# Designing a minibinder against a DUF600 domain-containing protein

The target was a DUF600 domain-containing protein from Pseudomonadota.

Target sequence: MSIEQQVRILNSLTQIMHDSAAGNYDEMCCEFEYEAYDGGWSVGSKYSFILGGVTVSELLDDPEDNASDFVHELHELMKSHTGGDWKKFVLSIDPNGKANTKFIY

Starting binder sequence: MKKEKKENEGDYYVLTILILRKGKPVALIEIYMDASLFDDVDEEEILEVIDKFFDRAMSKAKKYIKENGADTIKLNLRPLEKEVKQ

This is the structural model for those sequences.
């Protein structure tokens, strides 16, 4: 069972998101879109956070492209474990600091 | 000319698409291409591989432009640099 690996990946993504807003947010959300194809894969990302009622859209501060690697790993782990082949993954932090995940097939 | 020995285990090229609105990046698309796609291919085949990935990239970019009200994209193709074992 690789639940521990999935949790570590989610925590790593959350940390990248946290650092991208310099820890200064009320809420944040990143939508990741994944596609596998012959000879590769792709990851699309759309990141935003809310601070003082204002939504800020920008890129993750991720110069080493770690987020894309984590999304790829997460997809492979979930596919191998459950057989699921989700196309989009939404990771959000609400005002209480609670992380939520949503997988869209 | 003769190719060097295989050193492309796990190597990738990354096509990066920045989606911009009013000069600000609002979304990122990264397309990973296994470097082995370019092994044992001639120039015409290289162009076909590149064209296929650019078509994929443009399809994704059109979707993101529509969804984000974007006005500009920027494309960059680079090898994925990893620490080299010596």
């Amino acid at each position: 069972m690789s639940i521990e690996q999935q949790v570590r990946i989610l925590n790593s993504l959350t940390q990248i998101m946290h650092d991208s807003a310099a820890g200064n947010y009320d809420e944040m959300c990143c939508e990741f879109e994944y596609e596998a194809y012959d000879g590769g894969w792709s990851v699309g990302s759309k990141y935003s956070f809310i601070l003082g009622g204002v939504t800020v859209s920008e890129l993750l501060d991720d110069p080493e492209d770690n987020a894309s690697d984590f999304v790829h790993e997460l997809h492979e782990l979930m596919k191998s474990h459950t057989g699921g082949d989700w196309k989009k993954f939404v990771l959000s932090i609400d005002p209480n600091g609670k992380a939520n995940t949503k997988f869209i097939y | 000319m003769k190719k060097e020995k295989k050193e492309n285990e796990g190597d990738y090229y990354v096509l990066t698409i920045l989606i911009l609105r009013k000069g600000k990046p609002v979304a990122l698309i990264e397309i990973y291409m296994d470097a082995s796609l370019f092994d044992d291919v001639d120039e015409e085949e290289i162009l076909e591989v590149i064209d296929k990935f650019f078509d994929r990239a443009m399809s994704k970019a059109k979707k993101y432009i529509k969804e984000n009200g974007a006005d500009t994209i920027k494309l960059n193709l680079r090898p994925l640099e990893k620490e080299v074992k010596q």

Every structure and outcome here was computed by a predictive model, and nothing was measured in a lab.

## The strand edge and its neighbours

Round 1 tested M33→F + L37→Q + F53→A. The binder's M33, on strand 2, had grazed target G39, loop residue L37 had packed against the same glycine, and F53, on helix 1, had rested on target Y37. The substitutions left a weaker predicted binder than the baseline, the best design so far. No reliable pose emerged. Removing the ring beside Y37 may have cost packing, but its effect could not be separated from the others.

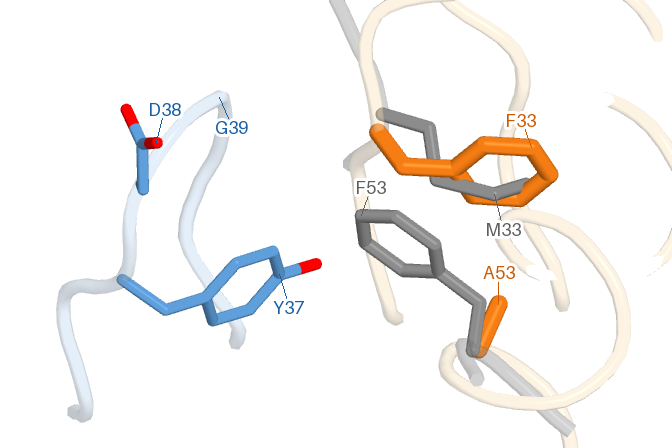
M33→F + F53→A near target Y37, D38 and G39, with old side chains gray, new ones orange and target residues blue. Only one of the repeated predictions is pictured each time, with dashes for its possible hydrogen bonds; only those that persist from model to model count as bonds in the text.

Round 2 made R78→K on strand 3, where the arginine had formed a salt bridge with target D65. The binder bearing it was predicted to engage the target about as tightly as the baseline, which stayed in place. The shorter lysine hardly reached D65, suggesting that this bridge was dispensable.

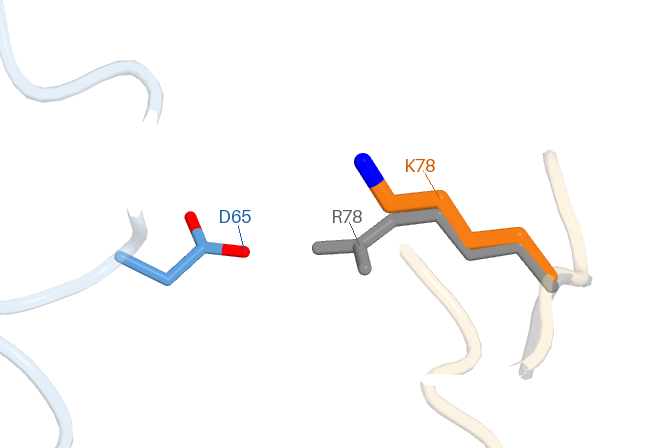
R78→K beside target D65.

Round 3 combined E30→Y + K60→Q + R78→L. On strand 2, E30 had paired with the backbone of target V43, hydrogen-bonded to S68 and lain against the like-charged D65. Helix residue K60 had bridged to target E35 and bonded to S42, while R78 had bridged to D65. The set weakened the predicted interaction and was dropped. The model could not place this binder with confidence, so the loss of several polar contacts was only a possible cause.

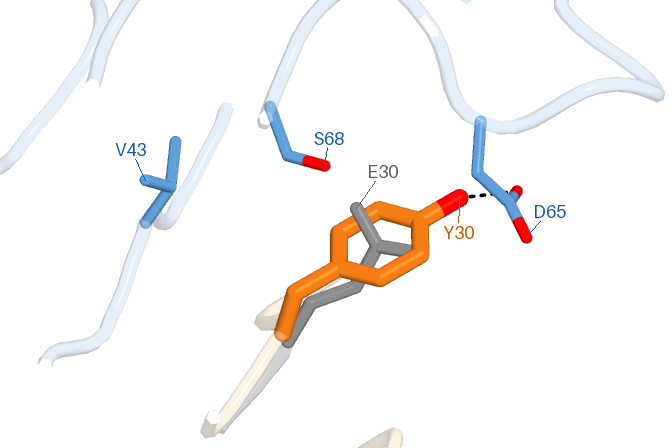
E30→Y with target V43, D65 and S68.

## The helix face and nearby strand positions

Round 4 tried K63→R on helix 1, where the lysine had formed a salt bridge with target E33. With this substitution, predicted binding came out stronger, and the design became the baseline. The arginine kept the same bridge. Its broad guanidinium group may have met the carboxylate with better geometry, although the contacts alone did not explain the gain.

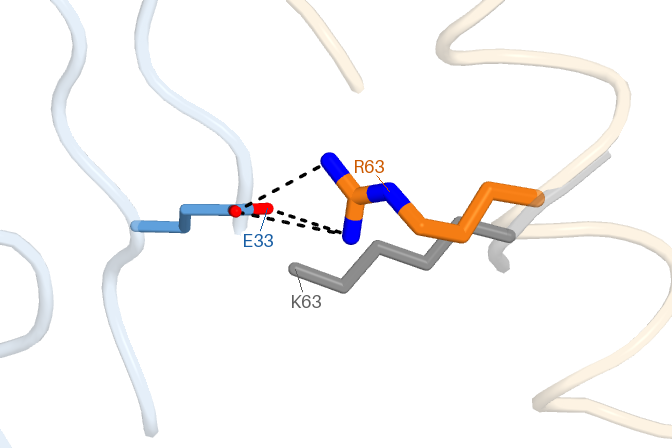
K63→R beside target E33.

Round 5 tested A27→V + Y64→F + R78→K. A27, on strand 2, had brushed target S45 and L59. Helix residue Y64 had hydrogen-bonded to target E33 and packed on G44, and R78 had bridged to D65. The model indicated a weaker interface, so the baseline stood. V27 reached target K46, K78 had no lasting contact, and F64 lay against E33 without a hydroxyl to offer it. Since R78→K alone had been neutral earlier, that missing hydrogen bond was a reasonable suspect.

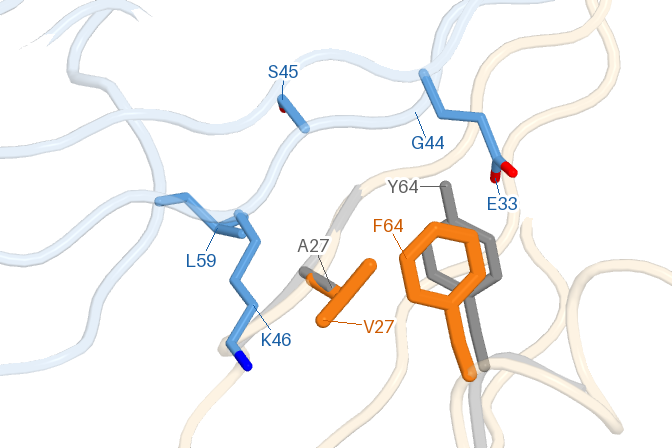
Y64→F + A27→V among target E33, G44, S45, K46 and L59.

## Along the paired strand

Round 6 made L28→E on strand 2, where the leucine's backbone had hydrogen-bonded to that of target S45. The substitution was expected to leave binding much as it was, and it was not kept. E28 preserved the pairing while bringing a negative charge near target D65. A backbone bond needs no particular side chain, which probably explained the tolerance.

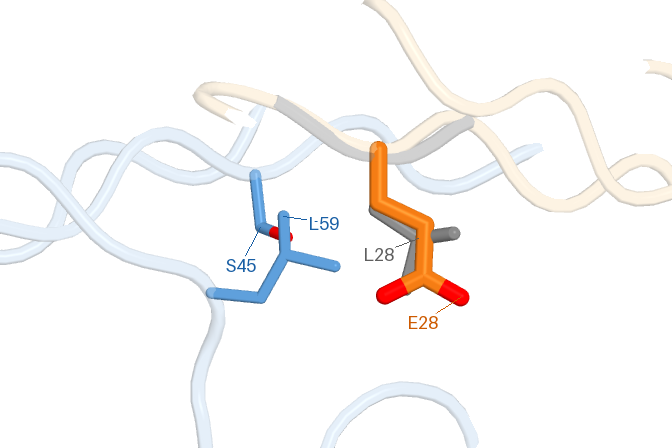
L28→E near target S45 and L59.

Round 7 combined L18→Q + A27→I + E30→L + K60→E. L18, on strand 1, and A27 had both lightly touched target L59, with A27 also near S45. E30 had contacted target V43, D65 and S68, and K60 had bridged to E35. The result was an about equally good predicted binder, and the baseline remained.

Q18 packed against target L59 and I27 against K46, while L30 kept the backbone pairing without a charge beside D65. E60 gave up the bridge but hydrogen-bonded to target S42. Gains may have offset losses, yet the bridge from position 60 did not appear indispensable.

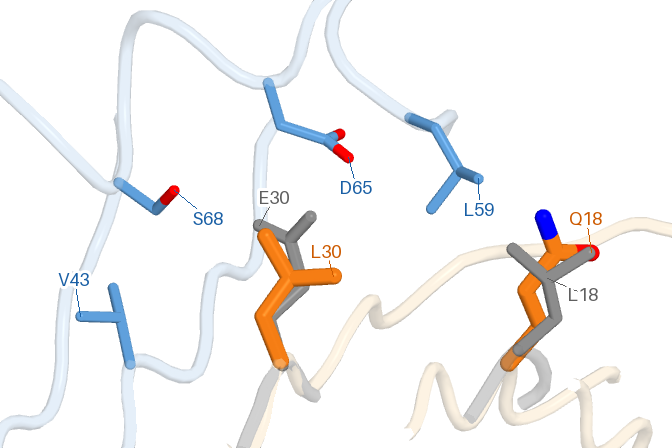
E30→L + L18→Q with target V43, L59, D65 and S68.

Round 8 tested E30→K + I31→H + M33→L + R78→Y. E30 had sat against the acidic target D65, to which R78 had bridged. I31 had packed on target S42, and M33 had skimmed G39. This binder was predicted to engage the target more tightly than the baseline, and all four substitutions were carried forward.

K30 kept the pairing with V43 and took over the bridge to D65, which Y78 scarcely touched. H31 and L33 made much the same contacts as their predecessors. Binder L18 also settled on target L59 and I29 on G44, while Y32 gained a hydrogen bond to S68. Turning repulsion into attraction at position 30 was a plausible explanation, though no variant isolated it.

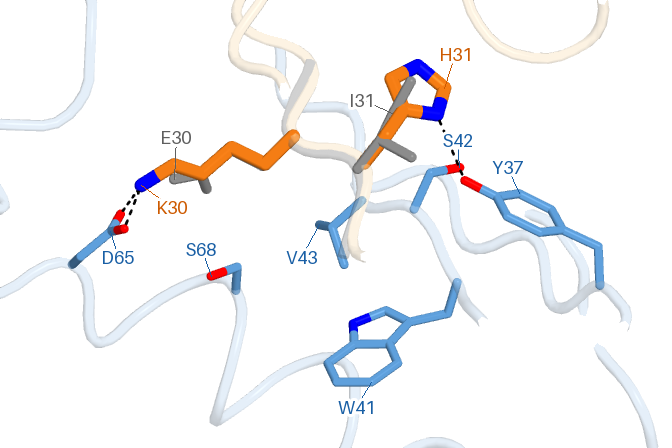
E30→K + I31→H among target Y37, W41, S42, V43, D65 and S68.

Round 9 made A27→N + L28→M + Y32→E + K60→Q. A27 had grazed target S45, K46 and L59, and L28 had paired with S45. Y32, on strand 2, had paired with target W41, packed on it and bonded to S68. K60 had contacted target E33, E35 and S42. Together these weakened the predicted interaction and were discarded.

N27 bonded to the S45 backbone, M28 stayed paired, and Q60 retained only S42. E32 still met W41, but lost S68 and brought its charge close to target D69. Trading an aromatic ring for an acid beside another acid probably contributed.

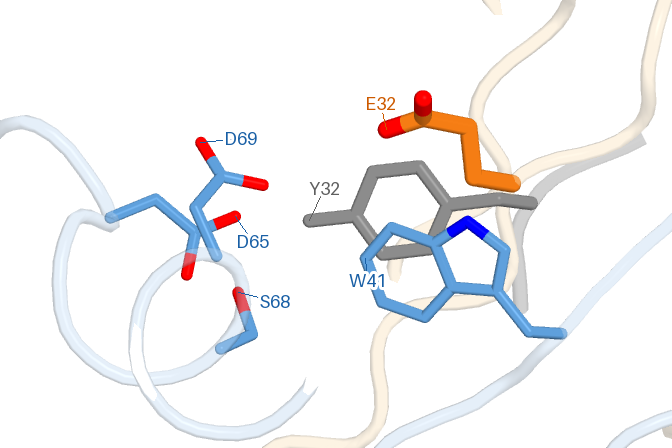
Y32→E with target W41, D65, S68 and D69.

## Where strand and helix meet the target

Round 10 combined K30→R + R56→Y + K60→L. K30 had bridged to target D65, helix residue R56 had lain on Y37, and K60 had bridged to E35 and bonded to S42. Predicted binding came out far weaker than for the baseline, which was retained. R30 and Y56 preserved the earlier contacts, whereas L60 merely packed on target E33. A hydrocarbon side chain may have suited this polar patch poorly, and the helix had also lost two positive charges near target acids.

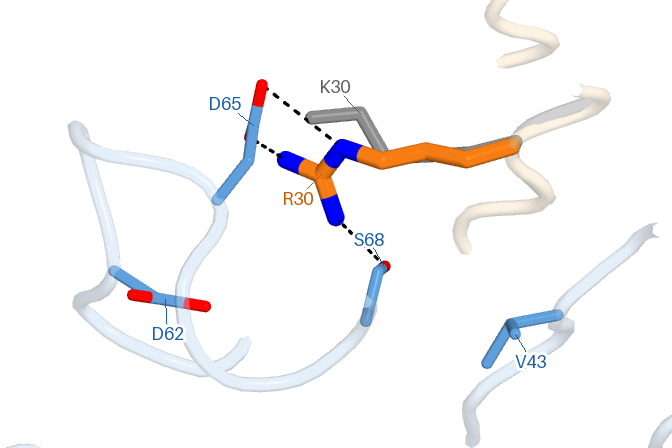
K30→R with target V43, D62, D65 and S68.

Round 11 tried A27→S + L28→D + L33→F on strand 2. A27 had made glancing contact around target S45, L28 had paired with that serine, and L33 had brushed G39. The model said the interface held about as well as before, and the baseline was unchanged. S27 and D28 added hydrogen bonds to S45, and F33 only skimmed G39 and G40. Binder L18 and Y64 lost packing, however, which may have cancelled any benefit.

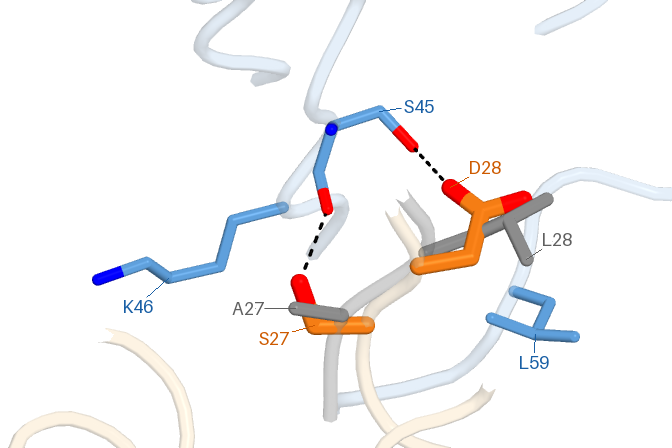
L28→D + A27→S near target S45, K46 and L59.

Round 12 made L18→N, replacing a strand 1 leucine that had packed on target L59. Binding was expected to stay about the same, and the substitution was not adopted. N18 barely reached L59, and binder I29 lost its packing on target G44. Neither hydrophobic contact seemed to carry much weight.

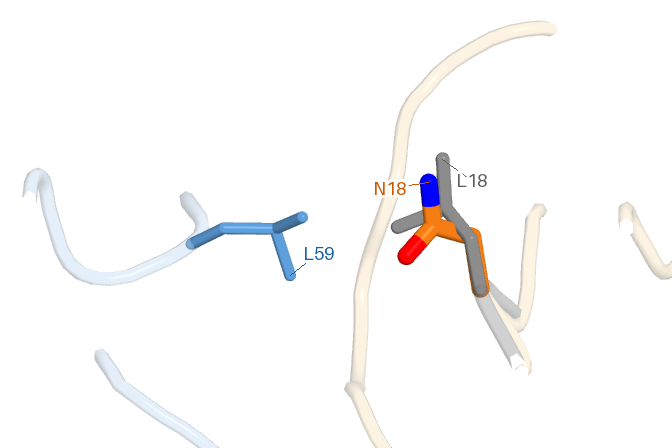
L18→N beside target L59.

Round 13 tested L28→F + L33→M + R56→K + K60→Q. L28 had paired with target S45, L33 had grazed G39, R56 had packed on Y37, and K60 had contacted E33, E35 and S42. The set left a much weaker predicted binder and was rejected. F28 added packing on target L59, M33 and K56 kept similar contacts, and Q60 held only S42. Because E60 had been tolerated without the E35 bridge, its loss was an incomplete explanation. The bulk of F28 or poorer stacking of K56 on Y37 might also have mattered.

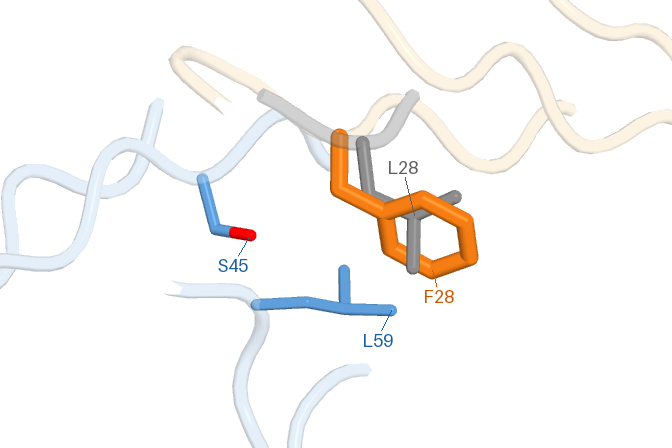
L28→F near target S45 and L59.

Round 14 combined I29→Q + K30→S + F53→L + K60→R. I29 had packed on target G44 and F53 on Y37, while K30 and K60 had bridged to D65 and E35, respectively. The binder bearing these was predicted to engage the target less tightly, so the baseline stood.

Q29 and L53 largely lost their packing, S30 offered D65 only a hydrogen bond, and R60 bridged to target E33 instead of E35. Binder Y32 and Y64 also lost their bonds to target S68 and E33. The cost was probably spread over several positions.

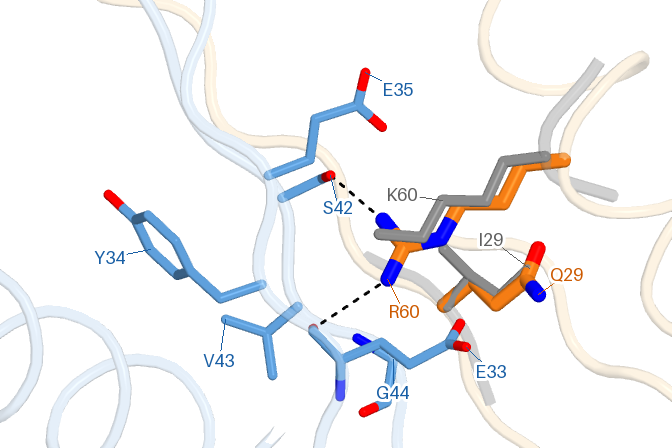
K60→R + I29→Q among target E33, Y34, E35, S42, V43 and G44.

## The strands and adjoining loops

Round 15 made Y12→I + L28→E + L37→E. Y12, on strand 1, had packed on target W41, L28 had paired with S45, and loop residue L37 had rested on G39. The combination strengthened the predicted interaction and became the baseline.

I12 hardly touched W41, E28 remained paired, and binder E37 still lay on G39, now joined by binder L33 and F38. L28→E alone had been neutral in an earlier background, so the gain may have come from the other substitutions letting the binder close around this target loop.

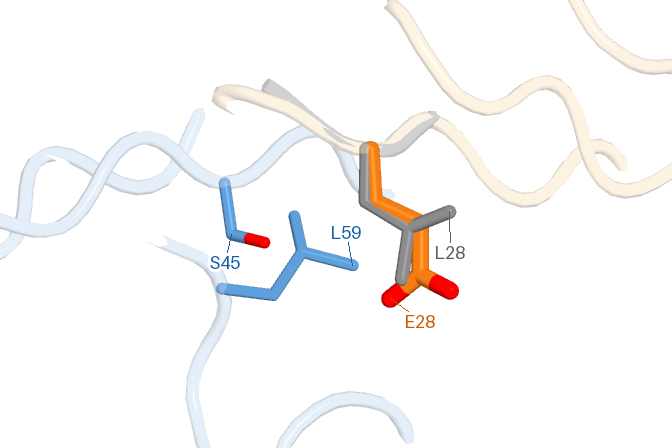
L28→E with target S45 and L59.

Round 16 tested K24→T + P25→F + I29→F + Y32→S, all on strand 2. K24 had bonded to the backbone of target S57, P25 had packed on L59 and I29 on G44, and Y32 had contacted Y37, W41 and S68. Predicted binding came out far weaker, and the set was dropped. No trustworthy pose was available to inspect. Losing the ring beside W41 was one candidate cause, and crowding by the new phenylalanines was another.

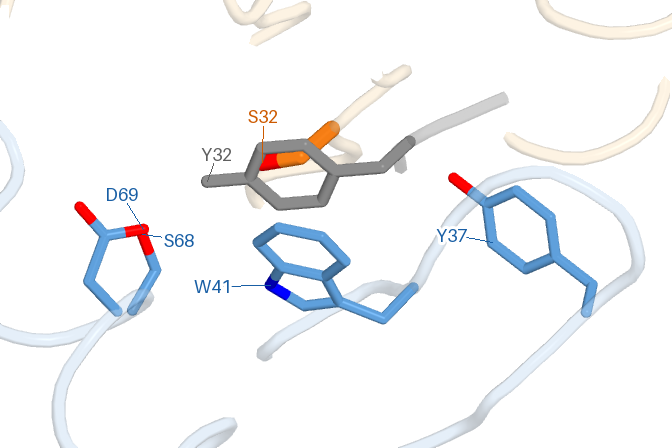
Y32→S with target Y37, W41, S68 and D69.

Round 17 combined K30→R + H31→D + F54→Y + Y64→L. K30 had bridged to target D65, H31 had packed on S42, and Y64 had bonded to E33. Helix residue F54 had made no consistent target contact. The model indicated a greatly weakened interface, and the baseline was kept.

R30 and D31 added hydrogen bonds to target S68 and S42, but Y54 and L64 held no contact, and binder I29 and L33 lost packing. The missing Y64 hydroxyl echoed round 5, while D31 may have been unwelcome on so acidic a surface.

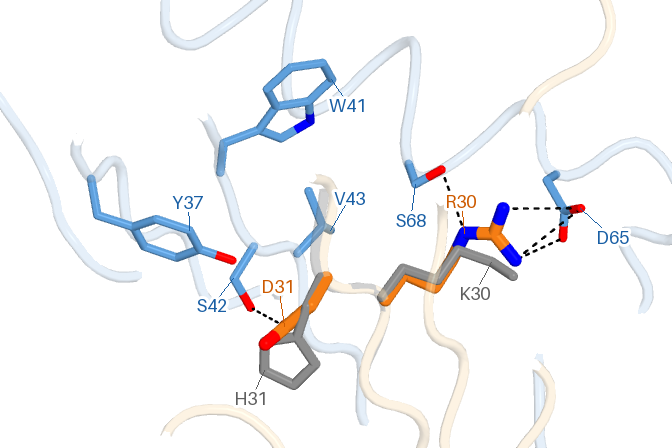
K30→R + H31→D among target Y37, W41, S42, V43, D65 and S68.

Round 18 made K82→V in a loop near the binder's C-terminus, where the lysine had bridged to target D69. The substitution was expected to weaken binding and was not kept. V82 made no lasting contact, and binder L33 lost its packing on target G39. This single change suggested that the peripheral salt bridge was useful.

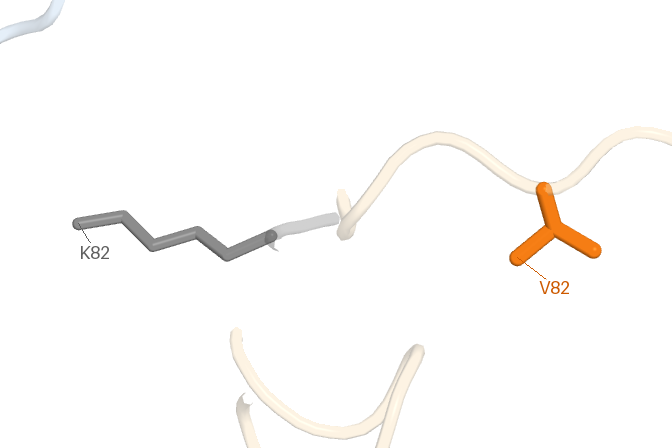
K82→V, with the old binder laid onto the new pose and no target residue near enough to draw.

Round 19 tried D42→T at a binder loop position that had no steady contact with the target. It left a weaker predicted binder, so the baseline stayed. T42 also made no steady contact, though binder L33 again lost its packing on target G39. The contacts did not clearly explain the result, but the aspartate may have helped shape its loop.

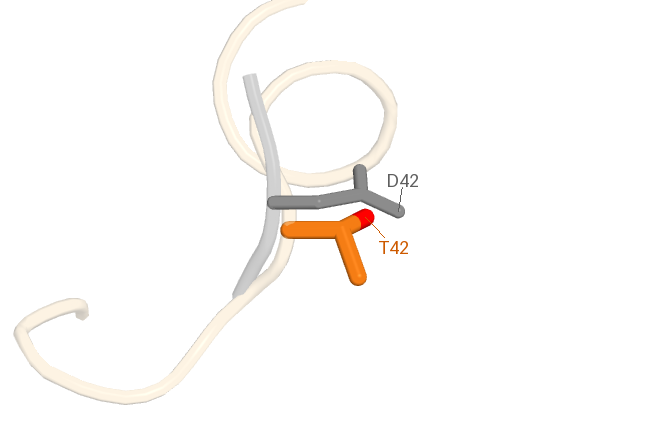
D42→T, with no target residue near enough to draw.

## The whole interface

The best design came from round 15 and carried Y12→I + L28→E + E30→K + I31→H + M33→L + L37→E + K63→R + R78→Y. Its interface was modelled with confidence, and its predicted binding was far stronger than that of the starting design.

Final binder sequence: MKKEKKENEGDIYVLTILILRKGKPVAEIKHYLDASEFDDVDEEEILEVIDKFFDRAMSKAKRYIKENGADTIKLNLYPLEKEVKQ

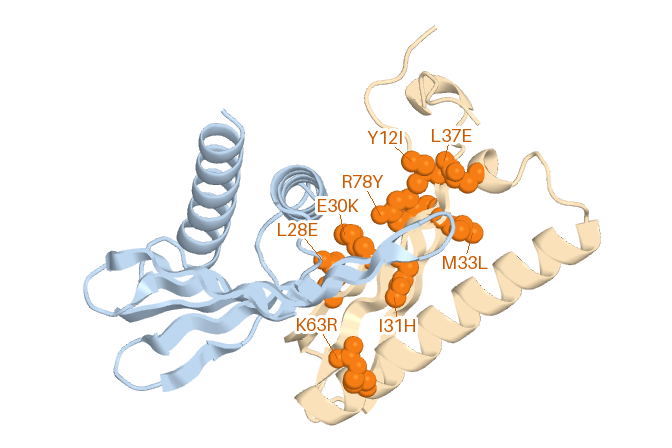
The final complex, with the target pale blue, the binder pale orange and side chains that differ from the start as orange spheres.

The predictions favored a paired strand, with the backbones of binder positions 28, 30, 32 and 34 bonded to target S45, V43, W41 and G39. On that strand they favored lysine at 30 against target D65 and tyrosine at 32 against W41 and S68. Binder L33, E37 and F38 packed around target G39, while positions 18 and 28 accepted polar side chains.

On the helix, the preferred arrangement placed F53 and R56 against target Y37, a polar residue such as K60 by S42 and E35, and R63 and the Y64 hydroxyl at E33. Single substitutions supported R63, K82 opposite target D69, and the binder's D42 outside the interface. The other preferences were less certain because they came from combined changes.

The predictions argued against removing the rings at 32 and 53, the hydroxyl at 64 or the charge at 82. Designs with arginine at 30, or with R56 replaced, also fared poorly, though always alongside other substitutions. Extra hydrogen bonds did not reliably help, and the favored designs kept the strand pairing and aromatic packing while presenting well-placed positive charges to the target's acids.